A minibinder against a Vibrionaceae lipo-like protein

The target was a lipo-like protein from Vibrionaceae, possibly just one domain of it: MTMNLRNWMLASAVGVLLVGCAQTENEAVKENMAQSADMVEVTGTLAYRERIALPDNAEVTVTLEDTSLADAKAVVLDTQTFTTEGKQVPFSFSLSYNSADIDPRHTYNVRAQIRVDGKLRFTTDTAVRVITDIEQTHEVAIRLVGVR

The starting binder had 67 residues: GFFDEFRAFLREKMGVGYLLELKRELSPEELAELFRRVLRRYYPENSPEFRRYYRYFLYYFFYRRAQ

Predicted structure:
Amino acid sequence: MTMNLRNWMLASAVGVLLVGCAQTENEAVKENMAQSADMVEVTGTLAYRERIALPDNAEVTVTLEDTSLADAKAVVLDTQTFTTEGKQVPFSFSLSYNSADIDPRHTYNVRAQIRVDGKLRFTTDTAVRVITDIEQTHEVAIRLVGVR
Amino acid sequence: GFFDEFRAFLREKMGVGYLLELKRELSPEELAELFRRVLRRYYPENSPEFRRYYRYFLYYFFYRRAQ
């Protein structure tokens, strides 16, 4: 009977921190844990249709924004910047946000740009809605268009 | 008024702030072509609606400030 169901090693009691002492430290730990648990990702790909290869040092920037205040600057929630390093489209990206920062009545967009030698070469042209959009919540495929 | 309709279109489809960022980097011709490309998704290029939106775009981003 070596199948004795004593796989309790996998069920070994993991110490659960139930101690509510040291209020100042507990509050900091609680706050950090809540913040970490609230982080959510927006992922996807970006590409363009033009048959143009990028140089190795092209710079790709992808930004998650709150654009609800039409006359004000967008509020940036996260940005990812990377060089192409010999790769070509499509590029993957991952942005993160704290779900506590989301207002369900707000509009959130992802935007992307590709720069060559410091000059804008490709950009998103229309809004790419995420998070509070009914069809595109957390995964998108972004098409950029060439400028220049 | 139609100006409110124009601004709602910008917010819904593109974003005023992003267009202002692009204006700092693109020539007037490049920015205008980008806007026309977006417009063509919604209105035929020879339609009255296309012409009206495009006229307001030109005034809002280039001519209004010249006054």
């Amino acid at each position: 009977m070596t199948m004795n169901l004593r796989n309790w090693m996998l069920a070994s009691a993991v110490g659960v921190l139930l101690v509510g002492c040291a209020q100042t430290e507990n509050e900091a730990v609680k706050e950090n844990m809540a913040q970490s648990a609230d982080m959510v990702e927006v992922t996807g790909t970006l590409a363009y249709r033009e048959r143009i290869a990028l140089p190795d040092n092209a710079e790709v920037t992808v930004t998650l924004e709150d654009t609800s205040l039409a006359d004000a600057k967008a509020v940036v929630l996260d940005t990812q910047t990377f060089t192409t390093e010999g790769k070509q489209v499509p590029f993957s990206f991952s942005l993160s946000y704290n779900s506590a920062d989301i207002d369900p009545r707000h509009t959130y967009n992802v935007r992307a740009q590709i720069r060559v030698d410091g000059k804008l070469r490709f950009t998103t042209d229309t809004a790419v809605r995420v998070i509070t959009d009914i069809e595109q919540t957390h995964e998108v495929a972004i098409r950029l268009v060439g400028v220049r | 008024g139609f100006f409110d309709e124009f601004r709602a279109f910008l917010r819904e489809k593109m974003g005023v702030g992003y267009l202002l960022e692009l204006k700092r980097e693109l020539s007037p011709e490049e920015l205008a072509e980008l806007f026309r490309r977006v417009l063509r998704r919604y209105y035929p290029e020879n339609s009255p609606e296309f012409r009206r939106y495009y006229r307001y775009f030109l005034y809002y981003f280039f001519y209004r400030r010249a006054q």

The site lay across several target strands and their adjoining loops. The binder's second helix faced Arg111, Gln113 and Arg115, its third lay along Asp125, Thr126 and the stretch from Arg143 to Arg148, and its first reached Ala70, Asp71, Ala127 and Arg129. Every structure and binding change here was predicted by a computational model, and none was observed.

We begin with histidine in place of the binder's Tyr18, which lay against the target's Arg111 and Gln113 and hydrogen-bonded to Gln113 and Thr123. Per the model, this probably lowered affinity a great deal. Histidine met Arg111 and bonded to the target backbone at Thr124, but tyrosine's bonds were gone, perhaps beyond the smaller ring's reach.

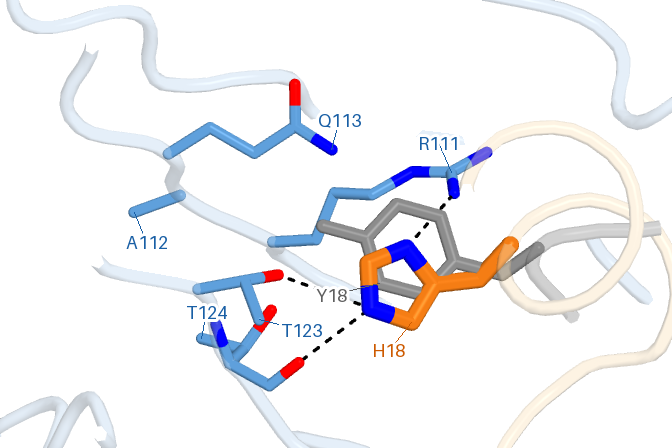
Histidine (orange) in place of Tyr18 (gray), with the target's Arg111, Gln113, Thr123 and Thr124 in blue. Each close-up shows one of several predicted models, with close polar atoms joined by dashes; the discussion ignores those that don't recur across predictions.

The next mutant had glutamine in place of Glu12, whose backbone bonded to the target's Arg129. Predicted binding, relative to the baseline (the best design so far), moved neither up nor down. Glutamine only grazed the target's Ala127 and Arg129, suggesting that neither that bond nor the charge counted for much.

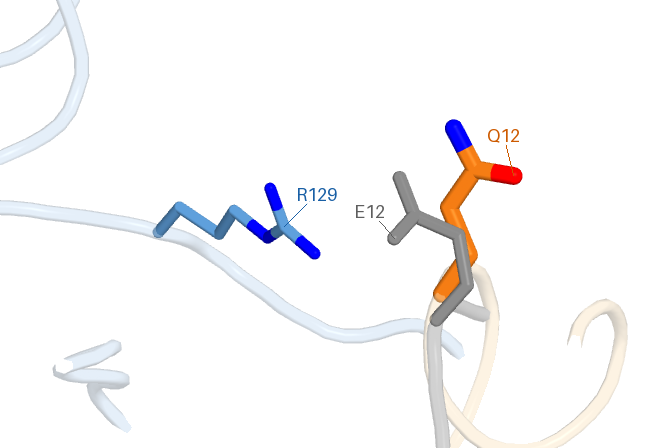
Glutamine in place of Glu12, beside the target's Arg129.

What about proline in place of Tyr18, the ring against the target's Arg111 and Gln113? If this mutation were made, binding would probably be compromised. Proline kept only the Arg111 contact. It has no hydroxyl and little reach, so it presumably could not fill in for tyrosine.

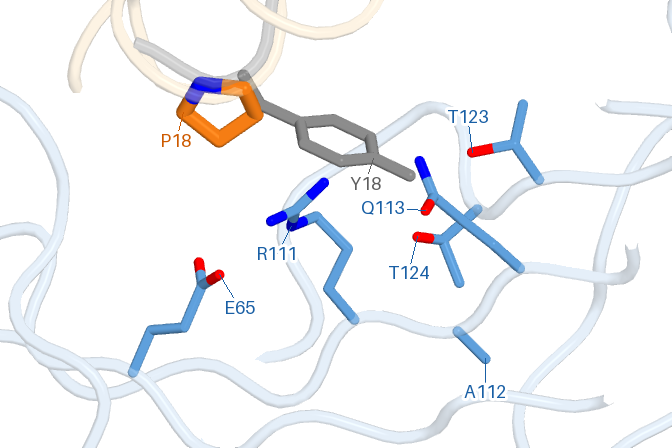
Proline in place of Tyr18, with the target's Arg111, Gln113 and Thr123.

On the third helix, arginine went in place of Leu34, which rested on the target's Asp125. Honestly, this mutant looked like a big step backward in the prediction. The model could not settle on a bound arrangement. Despite the nearby acid, this spot seemed to need a compact, greasy side chain.

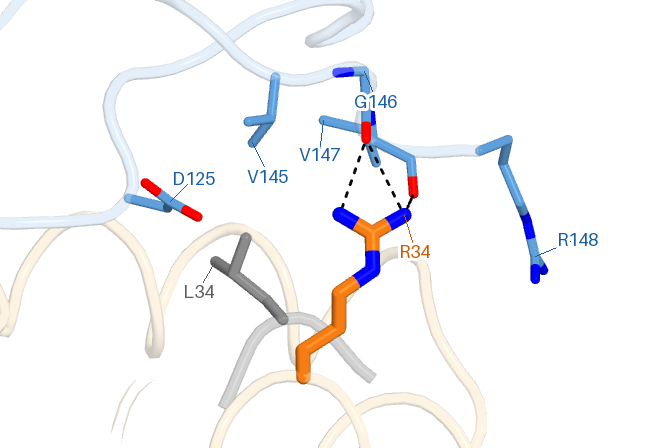
Arginine in place of Leu34, near the target's Asp125, Val145 and Val147.

Then came lysine in place of Leu22, which just brushed the target's Gln113, Leu120 and Thr123. For this variant, predicted binding deteriorated sharply, and no reliable complex emerged. Such light contacts hardly explained that, though the leucine may have helped hold the binder's own helices together.

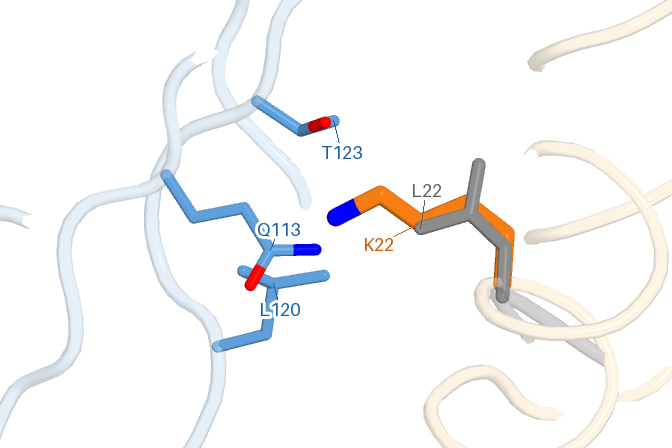
Lysine in place of Leu22, overlaid on the earlier design's pose beside the target's Gln113, Leu120 and Thr123.

Another mutant put serine in place of Leu34, the leucine over the target's Asp125. The complex was likely far looser than with the baseline, and its geometry was uncertain. With a small polar residue faring like a large charged one, the loss of leucine's hydrophobic bulk was the likely common cause.

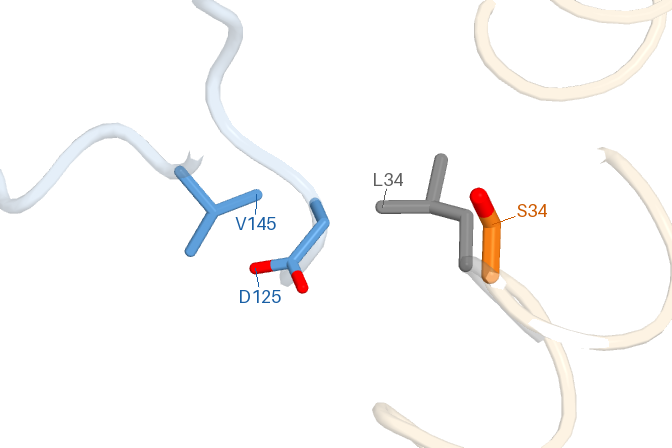
Serine in place of Leu34, with the target's Asp125 and Val145.

One helical turn along, alanine went in place of Val38, which sat against the target's Asp125 and Thr126. Per the model, this probably boosted affinity, and the mutant became the baseline. Alanine kept the Asp125 contact, while the binder's Tyr42 reached Thr126 and its Glu21 paired with Arg111, although its Arg7 lost a salt bridge to Asp71. A smaller side chain, and one better suited to helices, may have let the binder settle more snugly.

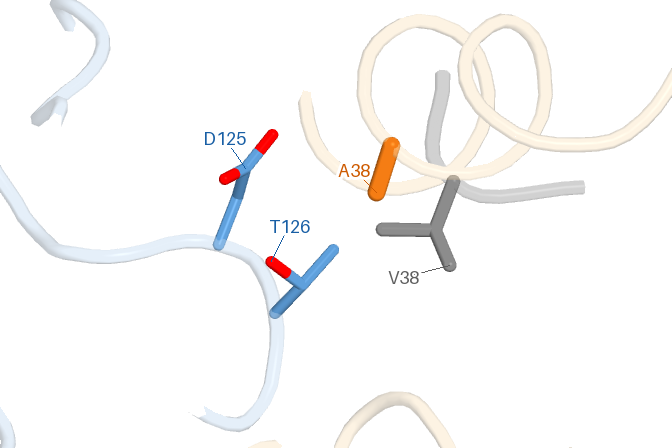
Alanine in place of Val38, facing the target's Asp125 and Thr126.

With Ala38 retained, valine went in place of Gly15, a loop residue with no lasting target contact. Predicted binding moved upward, so the baseline now carried both mutations. Valine nestled against the target's Thr67 and Ala127, plausibly covering surface that glycine had left bare. The binder's Tyr18 also traded its bonds to Gln113 and Thr123 for one to Glu65, and leaned on Glu65 and Thr67.

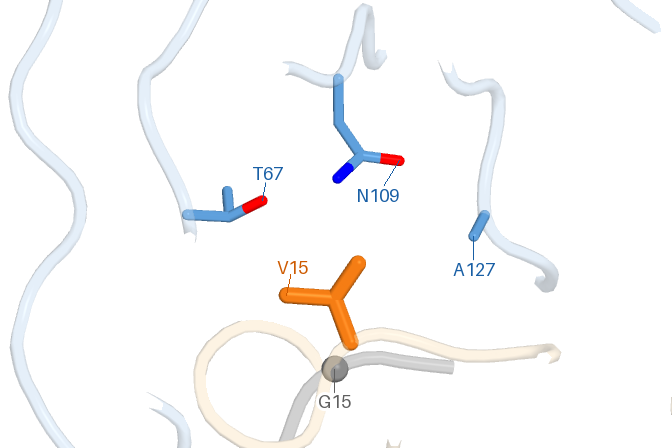
Valine in place of Gly15, among the target's Thr67, Asn109 and Ala127.

Nearby, glutamine went in place of Gly17, which made a backbone-to-backbone hydrogen bond with the target's Ala70. If this mutation were made, binding would probably be untouched, so glycine stayed. Glutamine bonded to the target backbone at Thr67 and Leu69 and lay against Thr67 and Ala70. Those bonds may only have replaced bonds to water.

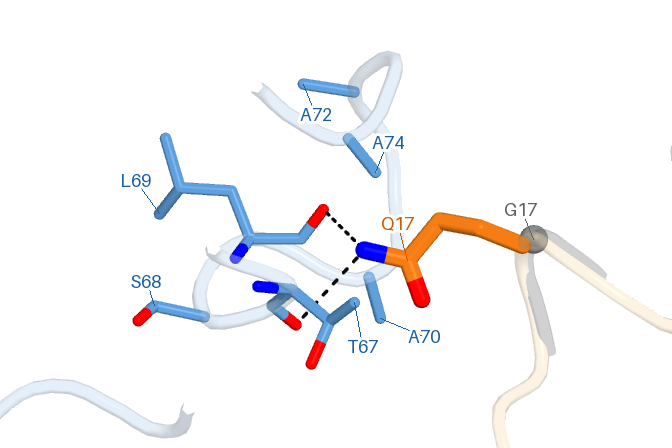
Glutamine in place of Gly17, alongside the target's Thr67, Leu69 and Ala70.

Near the binder's C-terminus, leucine went in place of Ala66, which had no persistent contact with the target. Honestly, the modelled mutant looked like a wash. Leucine found no partner either, presumably being too far from the interface.

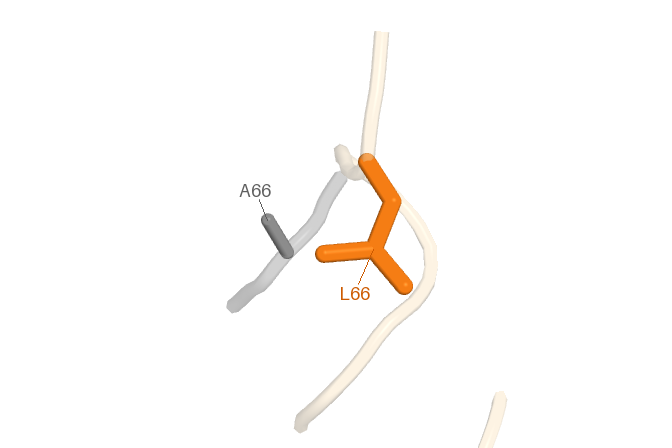
Leucine in place of Ala66, with the earlier binder overlaid on the new pose and no target residue near enough to show.

Next was arginine in place of Leu20, which likewise made no regular target contact. For this variant, predicted binding persisted essentially unchanged. Arginine formed a salt bridge with the target's Asp71 and bonded to the backbone of Ala70. Exposed ion pairs often barely repay the cost of shedding water and fixing a flexible side chain, and that may have applied here.

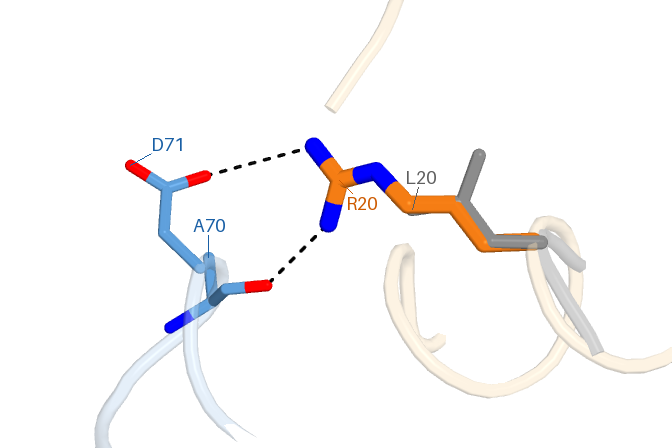
Arginine in place of Leu20, near the target's Ala70 and Asp71.

We returned to the second helix with serine in place of Tyr18, which now bonded to the target's Glu65 and lay against Glu65, Thr67 and Arg111. The complex was likely looser than with the baseline. Serine scarcely reached Glu65 and Arg111. Evidently a hydroxyl was not enough without the large ring to carry it there and cover the surface.

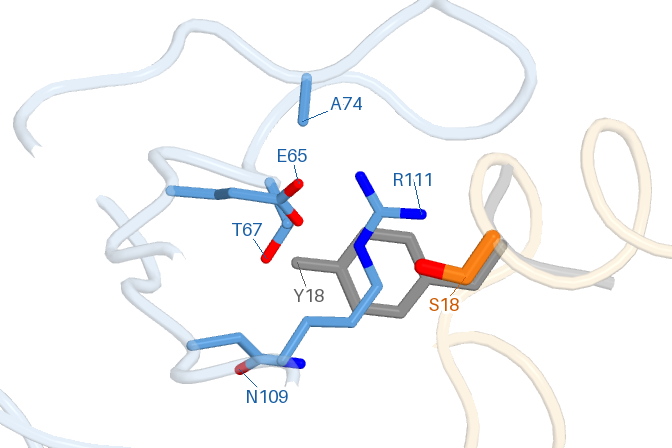
Serine in place of Tyr18, with the target's Glu65, Thr67 and Arg111.

Then lysine went in place of Ala38, whose methyl group met the target's Asp125. Per the model, this probably lowered affinity drastically, leaving no dependable bound structure. Since alanine had outdone valine, the space was probably too cramped for lysine, whatever the attraction of the aspartate.

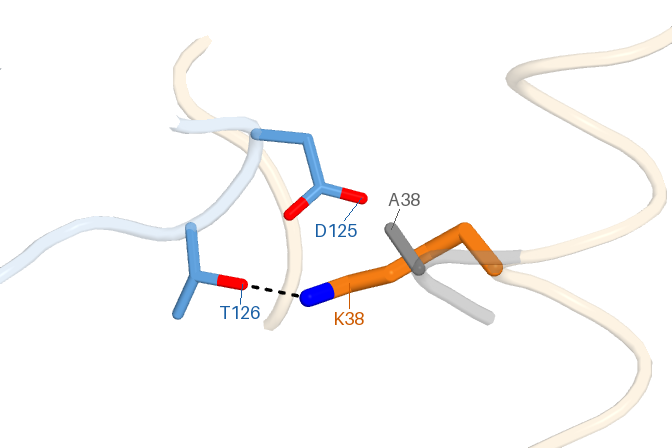
Lysine in place of Ala38, by the target's Asp125 and Thr126.

Early in the third helix, aspartate went in place of Glu30, which lay along the target's Arg148. Predicted binding moved neither up nor down, and the baseline stood. Aspartate made only glancing contact with Arg148, and the binder's Tyr18 switched back to Gln113 and Thr123. Keeping a negative charge near that arginine may have been sufficient.

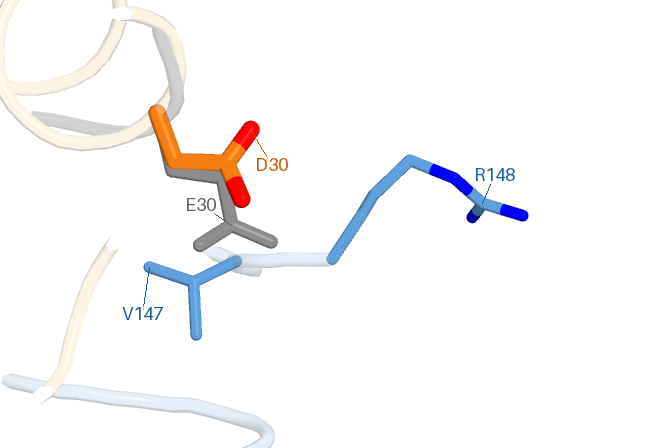
Aspartate in place of Glu30, near the target's Val147 and Arg148.

Back in the loop, phenylalanine went in place of Val15, which touched the target's Thr67 and Ala127. If this mutation were made, binding would probably be compromised. The ring kept Thr67 but exchanged Ala127 for Ala74, and the binder's Tyr18 left Glu65 and Thr67. The niche seemed sized for something larger than glycine and smaller than an aromatic ring.

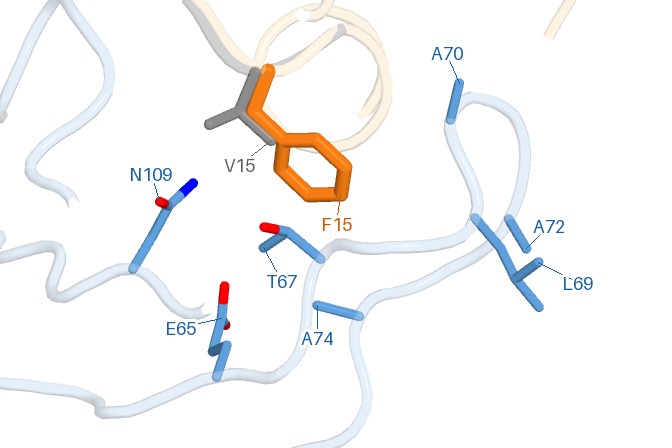
Phenylalanine in place of Val15, with the target's Glu65, Thr67 and Ala74.

The following mutant had asparagine in place of Leu34, still resting on the target's Asp125. Honestly, the prediction looked like a long step backward. Asparagine left Asp125 to touch the target's Val147 and bond to its backbone. It is close to leucine in size, so this strengthened the inference that the position needed hydrophobic character.

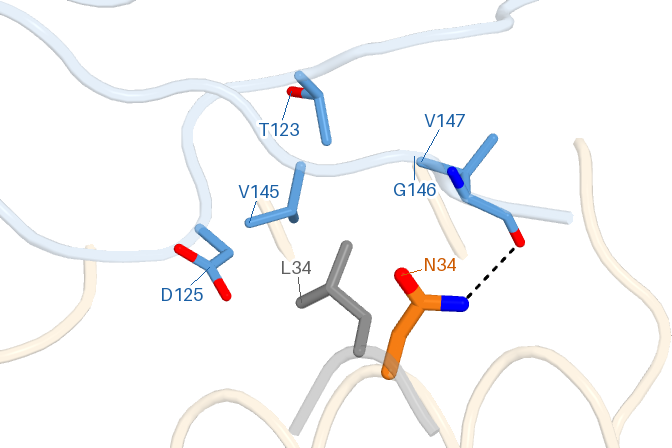
Asparagine in place of Leu34, among the target's Asp125, Val145 and Val147.

Next came arginine in place of Glu30, the acid beside the target's Arg148. For this variant, predicted binding deteriorated. The new arginine hardly met Arg148, and repulsion between the two positive charges was a plausible cause.

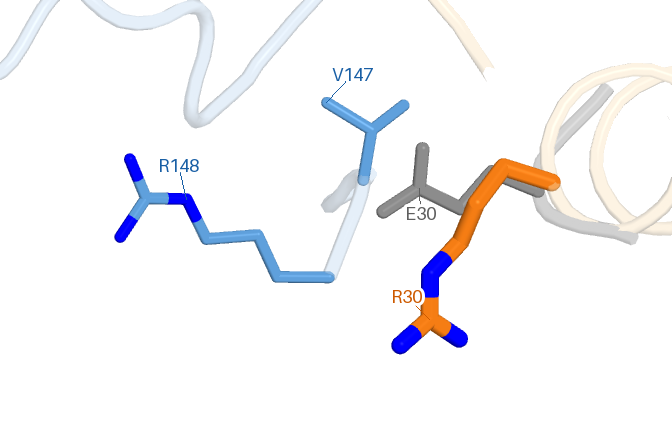
Arginine in place of Glu30, near the target's Val147 and Arg148.

In the loop before the third helix, lysine went in place of Leu26, which leaned on the target's Val147. The complex was likely much looser than with the baseline, and the model could not place the binder with any certainty. Putting a charge into a hydrophobic contact, close to the target's positive Arg148, was probably costly.

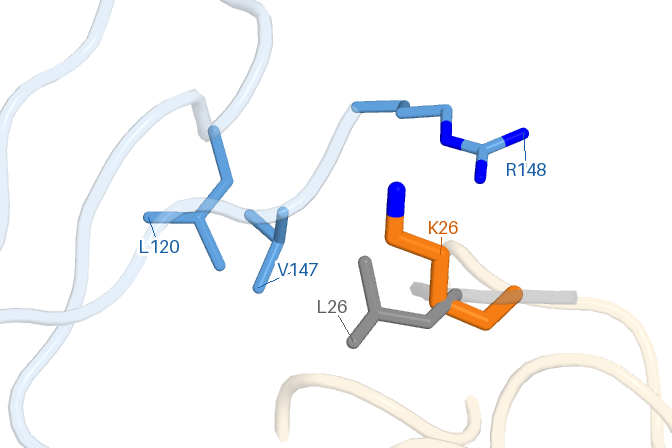
Lysine in place of Leu26, with the target's Leu120, Val147 and Arg148.

Tyrosine then went in place of Glu30, again alongside the target's Arg148. Per the model, this probably lowered affinity severely. The ring did lie against Arg148, but it lacked the negative charge shared by glutamate and aspartate. The binder's Tyr18 left Glu65 and Thr67, but it had done so with aspartate too, so the contacts did not explain why tyrosine fared even worse than arginine.

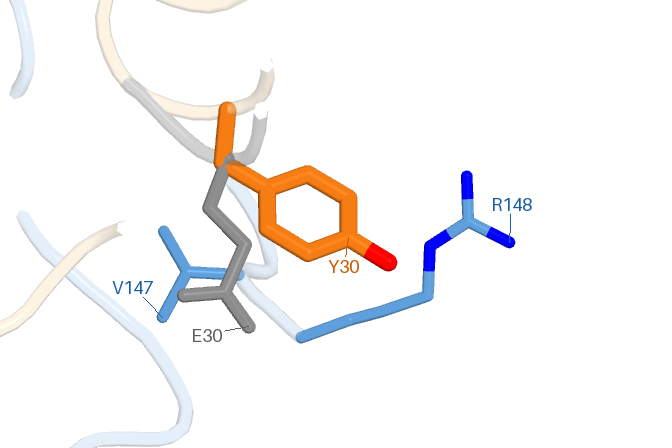
Tyrosine in place of Glu30, beside the target's Val147 and Arg148.

The best design overall therefore had alanine in place of Val38 and valine in place of Gly15. It was predicted to bind far better than the start, with a confidently modelled interface.

Its sequence was: GFFDEFRAFLREKMVVGYLLELKRELSPEELAELFRRALRRYYPENSPEFRRYYRYFLYYFFYRRAQ

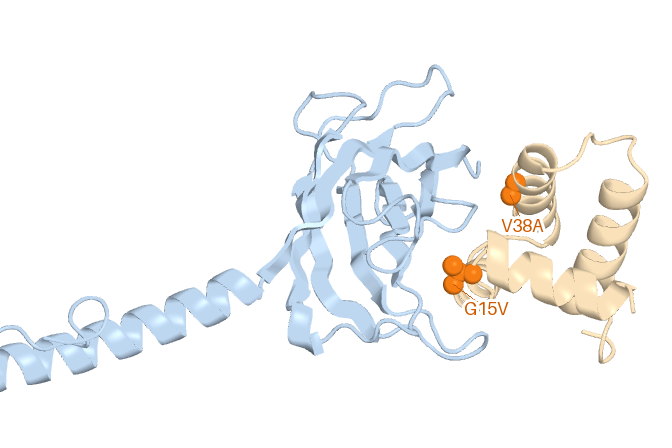
The whole final complex, with the target in pale blue, the binder in pale orange and the changed side chains, Val15 and Ala38, as orange spheres.

So what did this target want from a binder? The predictions favored well-sized nonpolar side chains: valine at binder position 15 against the target's Thr67 and Ala127, leucine at 26 against Val147, and leucine at 34 and a small alanine at 38 over Asp125. They also favored keeping the binder's Leu22, a tyrosine at 18 to span the target's Glu65, Thr67 and Arg111, and an acid at 30 near Arg148. Around these, the binder's Glu21, Glu25, Arg37 and Arg41 formed modelled salt bridges with Arg111, Arg115, Glu50 and Asp125 respectively, though none of those positions was mutated.

The predictions argued against lysine at binder positions 22, 26 and 38, polar or charged residues at 34, an aromatic ring at 15, smaller residues at 18, and arginine or tyrosine at 30. New polar contacts from 17 and 20 brought no predicted gain, nor did the mutations at 12 and 66. Even on this highly charged surface, the model favored a close fit over an extra hydrogen bond or ion pair.